Scientist: The target is a DUF892 family protein from Bacteroidota, or possibly one domain of it: MLKLNIHFSLTSTISDLNKQLQQLPPKKIAEICVRIAKHKKENKELLDYLLNESDDEDGFREKIKAETEQQFQDMNRSNLYLAKKSLRKILRMINKNCRFSGNKETEAILLIHFCKTLKASDIPYYDSQVLINMYANQQKKIATAISKLHEDLQFDYLKEMEFL

The starting binder is a nanobody, numbered sequentially rather than by an antibody scheme: DVQLVESGGGSVQAGGSLRLSCAASGRLSDFLVLAWFRQAPGKEREFVVAIIQILGYISYADSVKGRFTISVDNAKDTVYLQMNSLKPEDTAVYYCAANPFLSMREESFQYWGLGTQVTVSS

Here is the predicted structure of the unmutated complex.
């Protein structure tokens, strides 16, 4: 007698949840979205992106670039240890917003901007192997994001990367 | 501390072929760009070809396009340069180079081999 191992999922599939949501009146759907947003900060931030930014991706990109520049301006540069912590904080903010968008072109744009901003700063990142590795890792992420784009866009971003 | 070692150089008559190899002591997949450069006697080192591995993007110098082919064997951590229809002006020391950064500019490459001589006789 063959014994089958069956894993039961306590959570409905996304497809099943979508079907259930489609049966609800708009007001109830909104209440559920607000409850999900209240559950954790990142859910609120994602809802804000979806409602207020997702139909203007260029505007979203410029907002995050401006925040990146502000955080570079405000960072503690008194030594490379503190600069490293600040750079990691900036990258966490960028990566979070890239997850909200899910757009690979946005990811490439924002990480290219980070690399350009770091290079234009007076931070001597080449004096620290940790910072060299951090910089190289962002360029690997950029190359991966670019690889998901149409060939014409790949060429354009490769040209832009030559300034790094 | 990766080392790059070229081999396969030698002398050949014009119109002939050679295949260069560049073996890495570490993983080639750690580098975004792999390239070949060459330096003829009395001249500055010049770009021959580069590949951006993740993209599969290959850029050849005009002087070698259609005659030279770069390829990569990540299982052996080796990059190759197949050189066909060789001309006397291809005579040079050929250098393998690798870059963890996404740049094909010569000055940006951080890892270089010592080079292998290619001589093409008339």
């Amino acid at each position: 007698m063959l014994k089958l191992n069956i894993h039961f999922s306590l959570t409905s599939t996304i497809s099943d949840l979508n079907k259930q949501l489609q049966q609800l009146p708009p007001k109830k759907i909104a209440e559920i979205c607000v409850r999900i947003a209240k559950h954790k900060k990142e859910n609120k931030e994602l809802l804000d992106y979806l409602l207020n930014e997702s139909d203007d991706e260029d505007g979203f990109r410029e907002k995050i670039k401006a925040e990146t520049e502000q955080q570079f301006q405000d960072m503690n540069r008194s030594n490379l240890y503190l600069a490293k912590k600040s750079l990691r904080k900036i990258l966490r903010m960028i990566n979070k917003n890239c997850r909200f968008s899910g757009n690979k072109e946005t990811e490439a744009i924002l990480l290219i901007h980070f690399c350009k901003t770091l290079k234009a700063s007076d931070i001597p990142y080449y004096d620290s192997q940790v910072l060299i590795n951090m910089y190289a890792n962002q360029q690997k992420k950029i190359a991966t994001a670019i690889s998901k784009l149409h060939e014409d866009l790949q060429f354009d971003y490769l040209k832009e990367m030559e300034f790094l | 501390d990766v080392q790059l070692v070229e081999s396969g150089g030698g002398s050949v008559q014009a119109g002939g072929s050679l295949r260069l190899s560049c073996a890495a002591s570490g993983r080639l997949s750690d580098f975004l760009v792999l390239a070949w450069f060459r330096q003829a006697p009395g001249k500055e080192r010049e770009f021959v070809v580069a590949i951006i591995q993740i993209l599969g993007y290959i850029s050849y110098a005009d002087s070698v396009k259609g005659r030279f082919t770069i390829s990569v064997d990540n299982a052996k951590d080796t990059v190759y340069l197949q050189m066909n229809s060789l001309k006397p002006e291809d005579t040079a020391v050929y250098y393998c180079a690798a870059n963890p950064f996404l740049s094909m500019r010569e000055e940006s490459f951080q890892y270089w081999g010592l080079g292998t001589q290619v001589t093409v006789s008339s």

Where do they meet?

Colleague: On a helical surface near the target's C-terminus. The binder's CDR1 lies against target Gln139 and Lys140, CDR2 covers Ala143, Ile146, Ser147 and Leu158, and CDR3 reaches from Tyr135 to Glu162. All structures and outcomes here are model predictions, untested by experiment. Each step is compared with the parent, the best design so far.

Scientist: What does tryptophan in place of the binder's Leu32 do?

Colleague: It is predicted to be strongly deleterious. Leu32, in CDR1, rests against target Gln139 and Lys140, whereas the variant has no reliable binding pose. The large indole may not fit there.

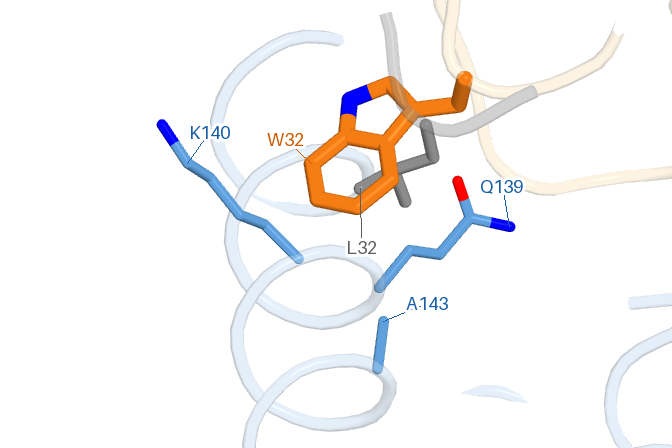
Tryptophan in place of Leu32 near target Gln139, Lys140 and Ala143, with the old side chain gray, the new one orange and the target blue. Here and below, any dashes link polar atoms that lie close in one sampled model; the discussion ignores those that don't recur across predictions.

Scientist: And threonine in place of Leu32, with histidine in place of Arg105?

Colleague: The prediction is strongly deleterious, with no dependable pose. Threonine offers less nonpolar surface, and histidine may miss the hydrogen bond that CDR3's Arg105 makes to the target's Glu162 backbone. Either could be responsible.

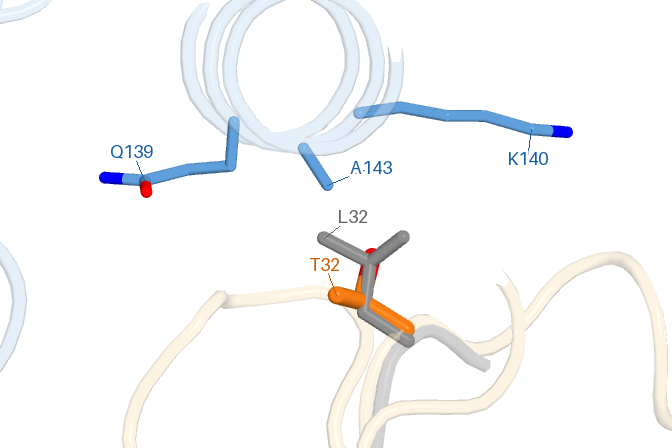
Threonine in place of Leu32, beside target Gln139, Lys140 and Ala143.

Scientist: What about tryptophan in place of Leu32 plus tyrosine in place of Phe101?

Colleague: That pair is predicted to be highly deleterious. Phe101, in CDR3, lies against target Tyr135, Ala136 and Gln139, but the variant's placement is uncertain. Tryptophan alone already has that effect, so we learn little about tyrosine.

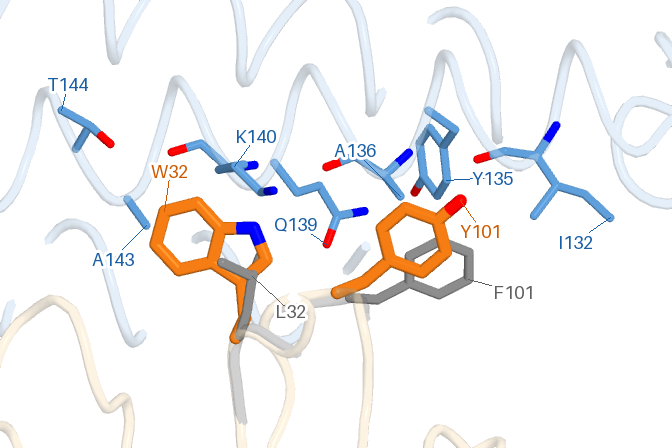
Tyrosine in place of Phe101 and tryptophan in place of Leu32, laid onto the parent's pose near target Tyr135, Ala136, Gln139 and Lys140.

Scientist: Suppose we put alanine in place of Leu32?

Colleague: A strongly deleterious effect is predicted, again without a settled pose. Since both larger and smaller residues fare badly, leucine probably has the right shape to cover the hydrocarbon portions of target Gln139 and Lys140.

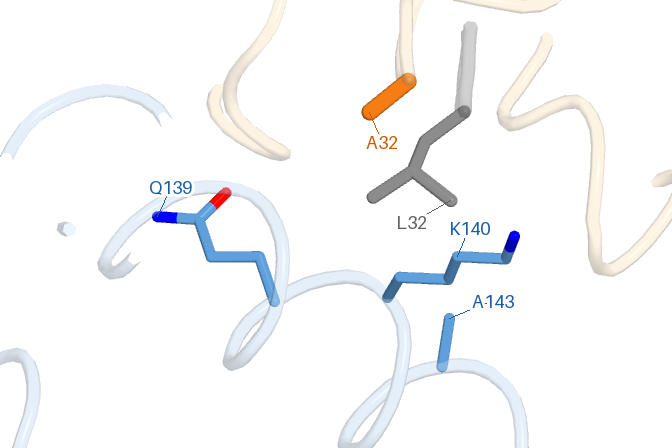
Alanine in place of Leu32, near target Gln139, Lys140 and Ala143.

Scientist: How does valine in place of Leu102 fare?

Colleague: It is predicted to be deleterious. This CDR3 residue keeps its backbone hydrogen bond to target Gln139 and its contact with Met161, but loses Ala143 and Leu158. The binder's Tyr57 picks up target Phe155, apparently without compensating. Valine seems too short to span this nonpolar patch.

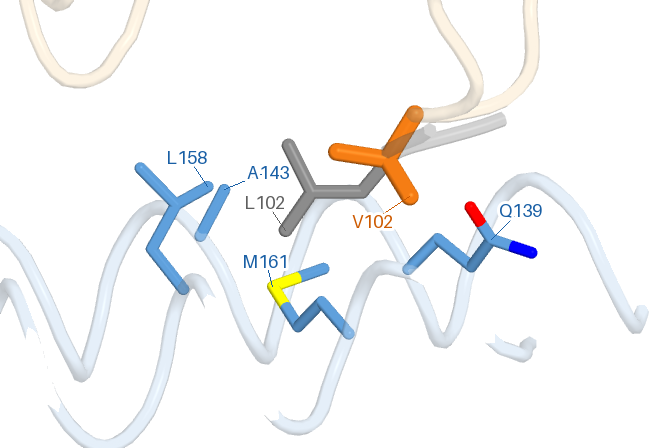
Valine in place of Leu102, among target Gln139, Ala143, Leu158 and Met161.

Scientist: And leucine in place of Phe101, with tyrosine in place of Leu102?

Colleague: Together they are predicted to be severely deleterious, and no convincing complex emerges. The aromatic ring beside target Tyr135 disappears, while a new one may crowd Leu158 and Met161. These effects can't be separated.

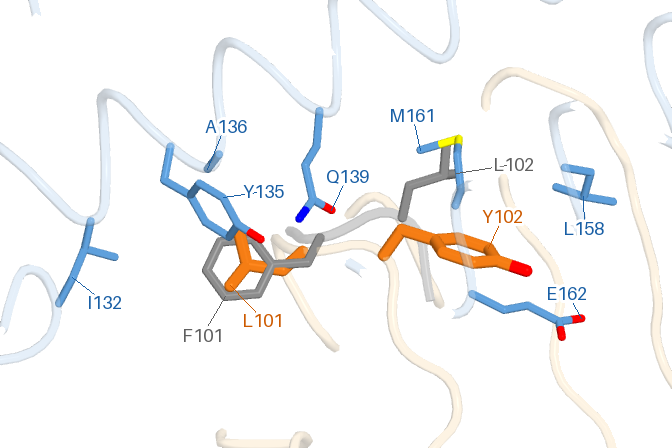
Leucine in place of Phe101 and tyrosine in place of Leu102, near target Tyr135, Gln139, Leu158 and Met161.

Scientist: In CDR2, what happens with lysine in place of Leu55?

Colleague: Lysine is predicted to be strongly deleterious. Leucine nestles against target Ile146, Ser147 and Leu158, and the variant cannot be placed with confidence. Burying a charge on that largely hydrophobic surface is probably costly.

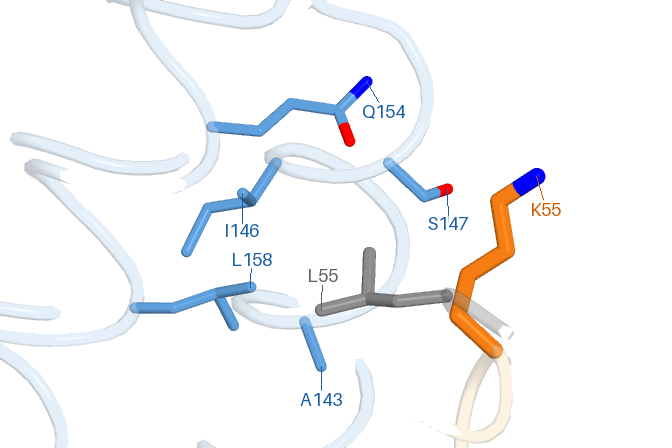
Lysine in place of Leu55, facing target Ile146, Ser147 and Leu158.

Scientist: What about isoleucine in place of Leu55, with arginine in place of Ser108?

Colleague: This step is predicted to be beneficial and gives the new parent. Ile55 keeps leucine's contacts and adds target Ala143. Ser108, in CDR3, has no steady partner, but arginine touches target Phe163 and hydrogen-bonds to the backbone of Phe163 and Leu164, despite the like charge of target Lys119 nearby. The binder's Ile54 also reaches Lys140, and its Ser103 bonds to the Glu162 backbone. Either substitution could supply the gain.

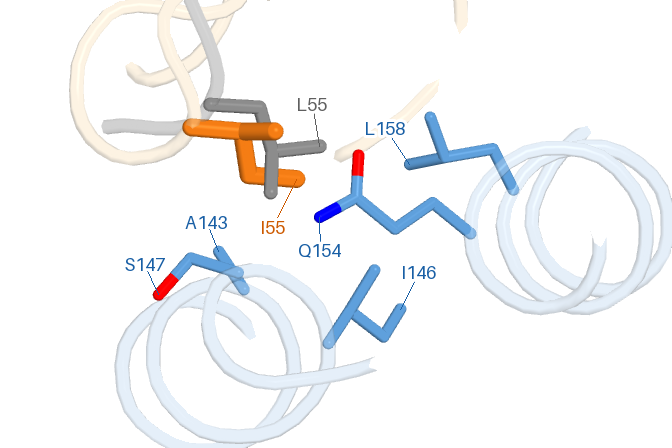
Isoleucine in place of Leu55, among target Ala143, Ile146, Ser147 and Leu158.

Scientist: From that parent, what does glycine in place of Phe101 do?

Colleague: The predicted effect is deleterious. The ring's contacts with target Tyr135, Ala136 and Gln139 shrink to a graze of Gln139. The binder's Leu32 gains Ala143, but its Ile54 loses Lys140 and Thr144, and Ile55 loses Ala143. The ring may therefore help seat CDR2 too.

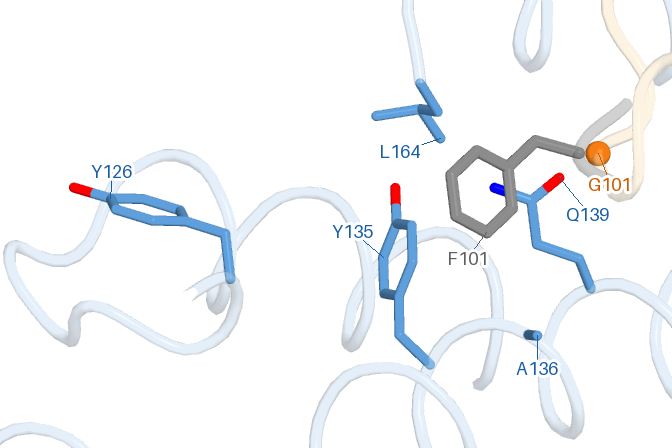
Glycine in place of Phe101, opposite target Tyr135, Ala136 and Gln139.

Scientist: Take threonine in place of Ile52, glutamate in place of Gln53 and arginine in place of Tyr57.

Colleague: These CDR2 substitutions are predicted to be beneficial as a group, and all enter the parent. Arg57 trades tyrosine's contact with target Leu158 for one with Phe155 and a hydrogen bond to the Glu151 backbone. Thr52 only brushes Leu158, which isoleucine rests against, while the binder's Leu102 regains contact with that residue. Position 53 has no steady partner either way. Arginine's long stem and polar tip plausibly suit this edge, though its contribution isn't isolated.

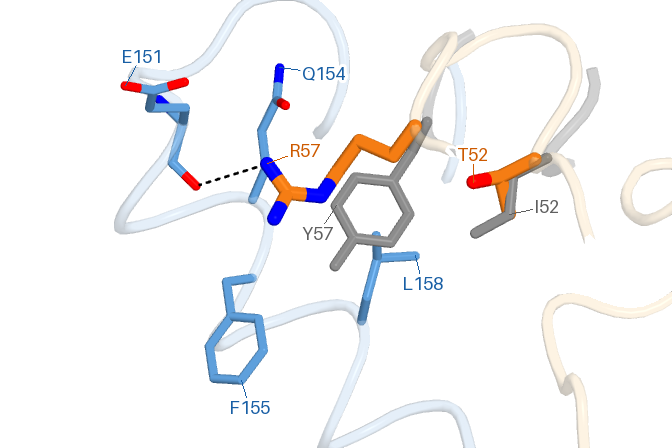
Arginine in place of Tyr57 and threonine in place of Ile52, near target Glu151, Phe155 and Leu158.

Scientist: What of asparagine in place of Thr52, leucine in place of Ile55 and phenylalanine in place of Arg105?

Colleague: That combination is predicted to be deleterious. Asn52 has no stable contact, and Leu55 gives up target Ala143. Phe105 touches Glu162 and Phe163, as arginine does in this parent. The binder's Arg57 shifts from Glu151 and Phe155 to Leu158, and its Leu102 loses Ile142. Looser packing may explain the result, but no single substitution can be blamed.

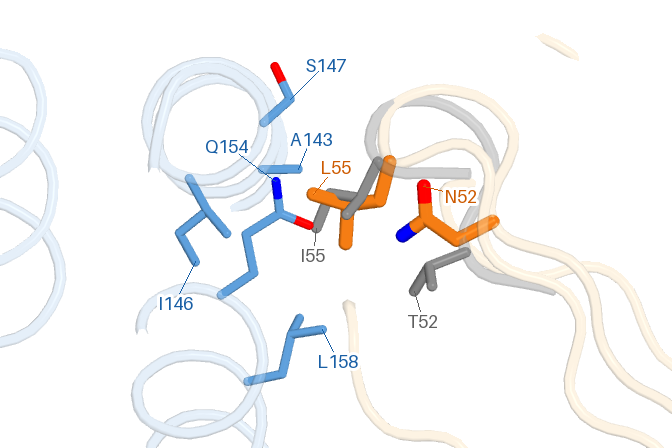
Leucine in place of Ile55 and asparagine in place of Thr52, near target Ala143, Ile146, Ser147 and Leu158.

Scientist: And serine in place of Arg57, methionine in place of Leu102 and lysine in place of Ser103?

Colleague: The trio is predicted to be highly deleterious, with no trustworthy pose. It disturbs Arg57's bond to target Glu151, Leu102's hydrophobic seat and Ser103's bond to the Glu162 backbone, so the cause is unresolved.

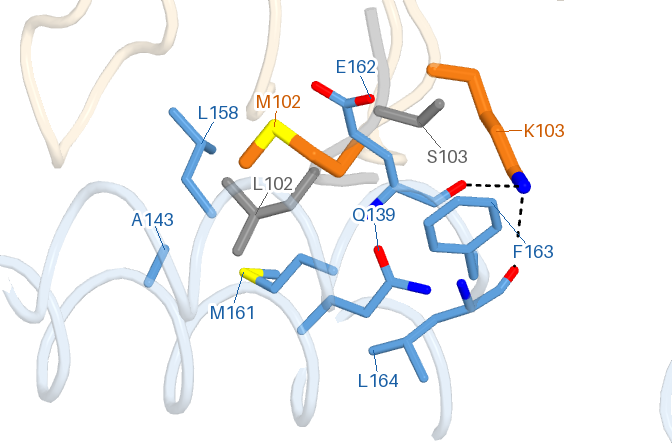
Methionine in place of Leu102 and lysine in place of Ser103, near target Leu158, Met161 and Glu162.

Scientist: How about methionine in place of Leu32, with glutamine in place of Arg108?

Colleague: A strongly deleterious outcome is predicted, and the pose becomes unreliable. Glutamine removes the repulsion with target Lys119 but may not reach the Leu164 backbone. Flexible methionine may also fit Gln139 and Lys140 less snugly than leucine.

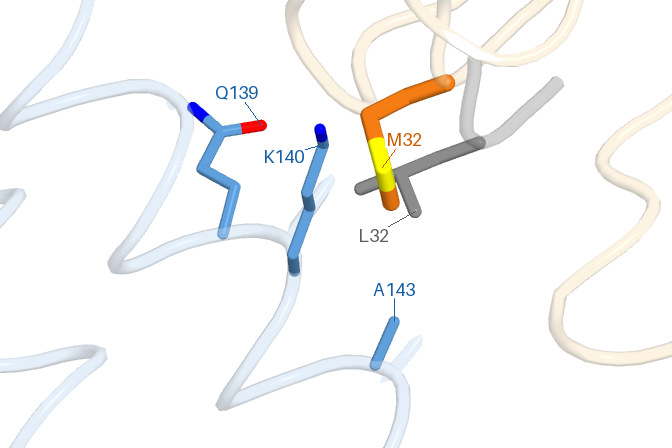
Methionine in place of Leu32, beside target Gln139, Lys140 and Ala143.

Scientist: What follows from histidine in place of Phe101 and isoleucine in place of Leu102?

Colleague: They are predicted to be strongly deleterious. His101 retains target Tyr135 and Gln139 but loses Ala136. Ile102 keeps the backbone bond and most contacts but loses Leu158, which the binder's Arg57 now touches. A more polar ring and different branching may both matter, although these modest contact changes hardly explain so large a drop.

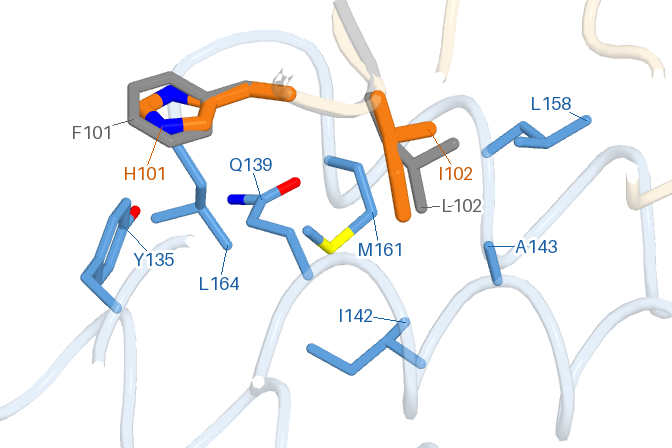
Histidine in place of Phe101 and isoleucine in place of Leu102, near target Tyr135, Gln139, Ile142 and Leu158.

Scientist: Consider alanine in place of Ile55, tyrosine in place of Arg57 and leucine in place of Pro100.

Colleague: The prediction for that set is severely deleterious. Ala55 merely grazes target Ser147 and Gln154, leaving Ala143, Ile146 and Leu158. Tyr57 lies against Phe155 and Leu158 without the Glu151 bond. In CDR3, Leu100 only skims the target, like proline, and Leu102 loses Ile142. The lost packing at 55 is a plausible contributor.

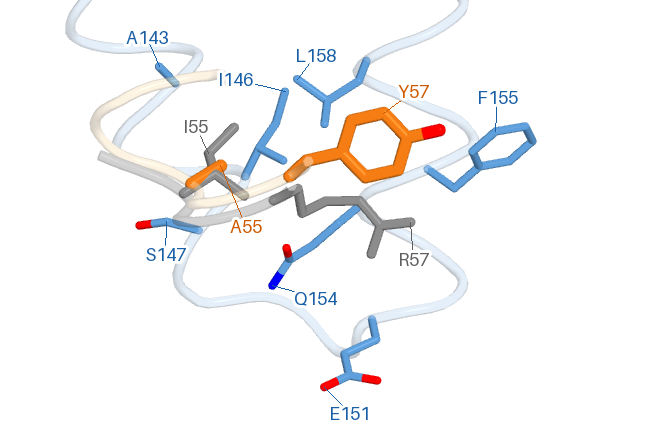
Alanine in place of Ile55 and tyrosine in place of Arg57, near target Ile146, Ser147, Phe155 and Leu158.

Scientist: And aspartate in place of Leu32, phenylalanine in place of Ile54 and glycine in place of Leu102?

Colleague: This step is predicted to be strongly deleterious, leaving no credible pose. Three aliphatic side chains around target Ala143 give way to a charge, a bulky ring and a gap. Any of them could spoil the fit.

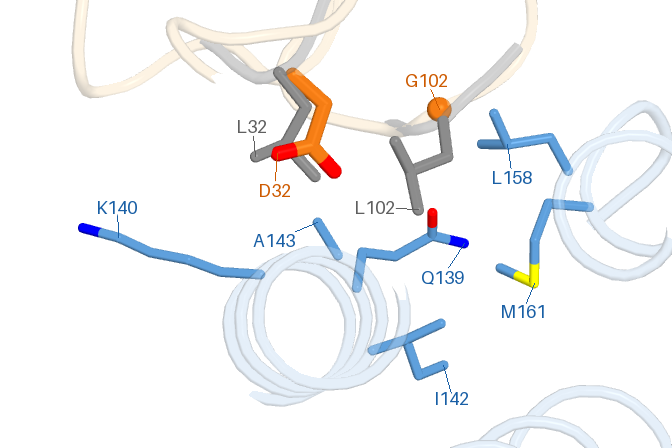
Glycine in place of Leu102 and aspartate in place of Leu32, laid onto the parent's pose near target Gln139, Lys140, Ala143 and Leu158.

Scientist: What does threonine in place of Ile55 do alone?

Colleague: It is predicted to be highly deleterious. Threonine keeps target Ser147 but loses Ala143, Ile146 and Leu158, although the binder's Arg57 gains Leu158 and its Met104 makes a backbone bond to Glu162. Threonine shares isoleucine's branching, so nonpolar bulk seems to be what is missing.

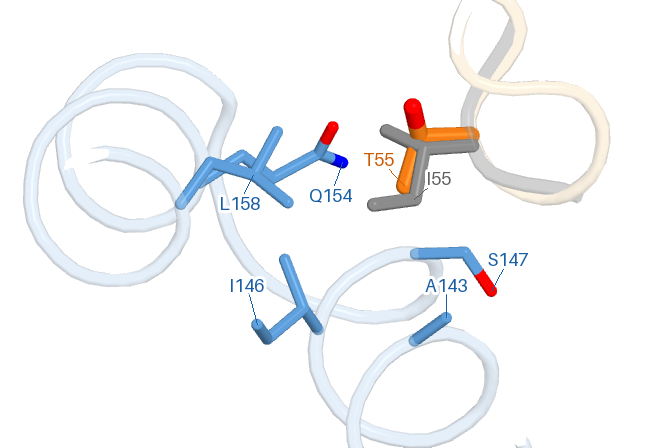
Threonine in place of Ile55, facing target Ala143, Ile146, Ser147 and Leu158.

Scientist: And arginine in place of Pro100?

Colleague: Arginine is predicted to be beneficial and is carried forward. Proline only brushes target Gln139, whereas arginine lies along Ala136 and hydrogen-bonds to Asn133. The binder's Arg57 also bonds to Gln154, and its Met104 backbone to Glu162. Arginine's length and polar tip seem to extend the interface along the helix.

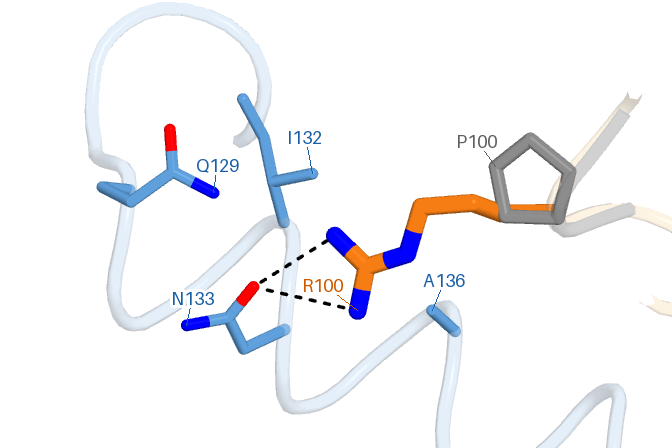
Arginine in place of Pro100, near target Gln129, Ile132, Asn133 and Ala136.

Scientist: Which design is best overall?

Colleague: That one, which is predicted to be far better than the start and has a confidently modelled interface. It carries Thr52, Glu53, Ile55, Arg57, Arg100 and Arg108: DVQLVESGGGSVQAGGSLRLSCAASGRLSDFLVLAWFRQAPGKEREFVVAITEIIGRISYADSVKGRFTISVDNAKDTVYLQMNSLKPEDTAVYYCAANRFLSMREERFQYWGLGTQVTVSS

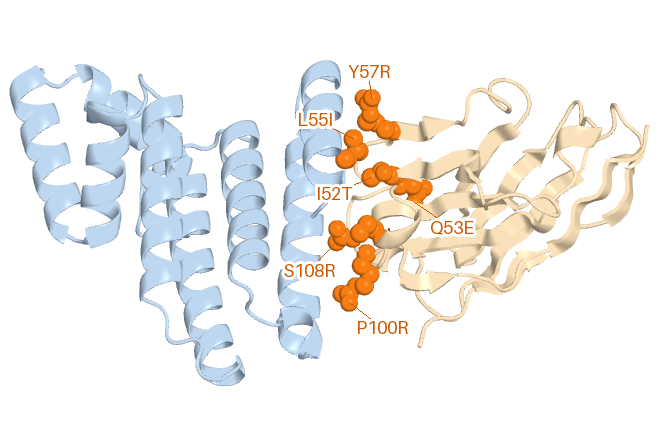
The final complex, with the target pale blue, the binder pale orange and side chains that differ from the start as orange spheres.

Scientist: So what does this target want from a binder?

Colleague: The predictions favor a closely fitted hydrophobic center. On the binder, that means leucine at 32 against target Gln139 and Lys140, a sizeable aliphatic residue such as isoleucine at 55 against Ile146 and Leu158, phenylalanine at 101 beside Tyr135, and leucine at 102 spanning Ile142, Ala143, Leu158 and Met161.

Around that center they favor hydrogen bonds: from binder Arg100 to target Asn133, Arg57 to Gln154, residues 103 to 105 to Glu162, and Arg108 to the backbone of Phe163 and Leu164. Of those arginines, only Arg100 has a predicted benefit shown in isolation. The predictions argue against resizing Leu32, shrinking Phe101 or Leu102, and putting a charged or small polar side chain at 55.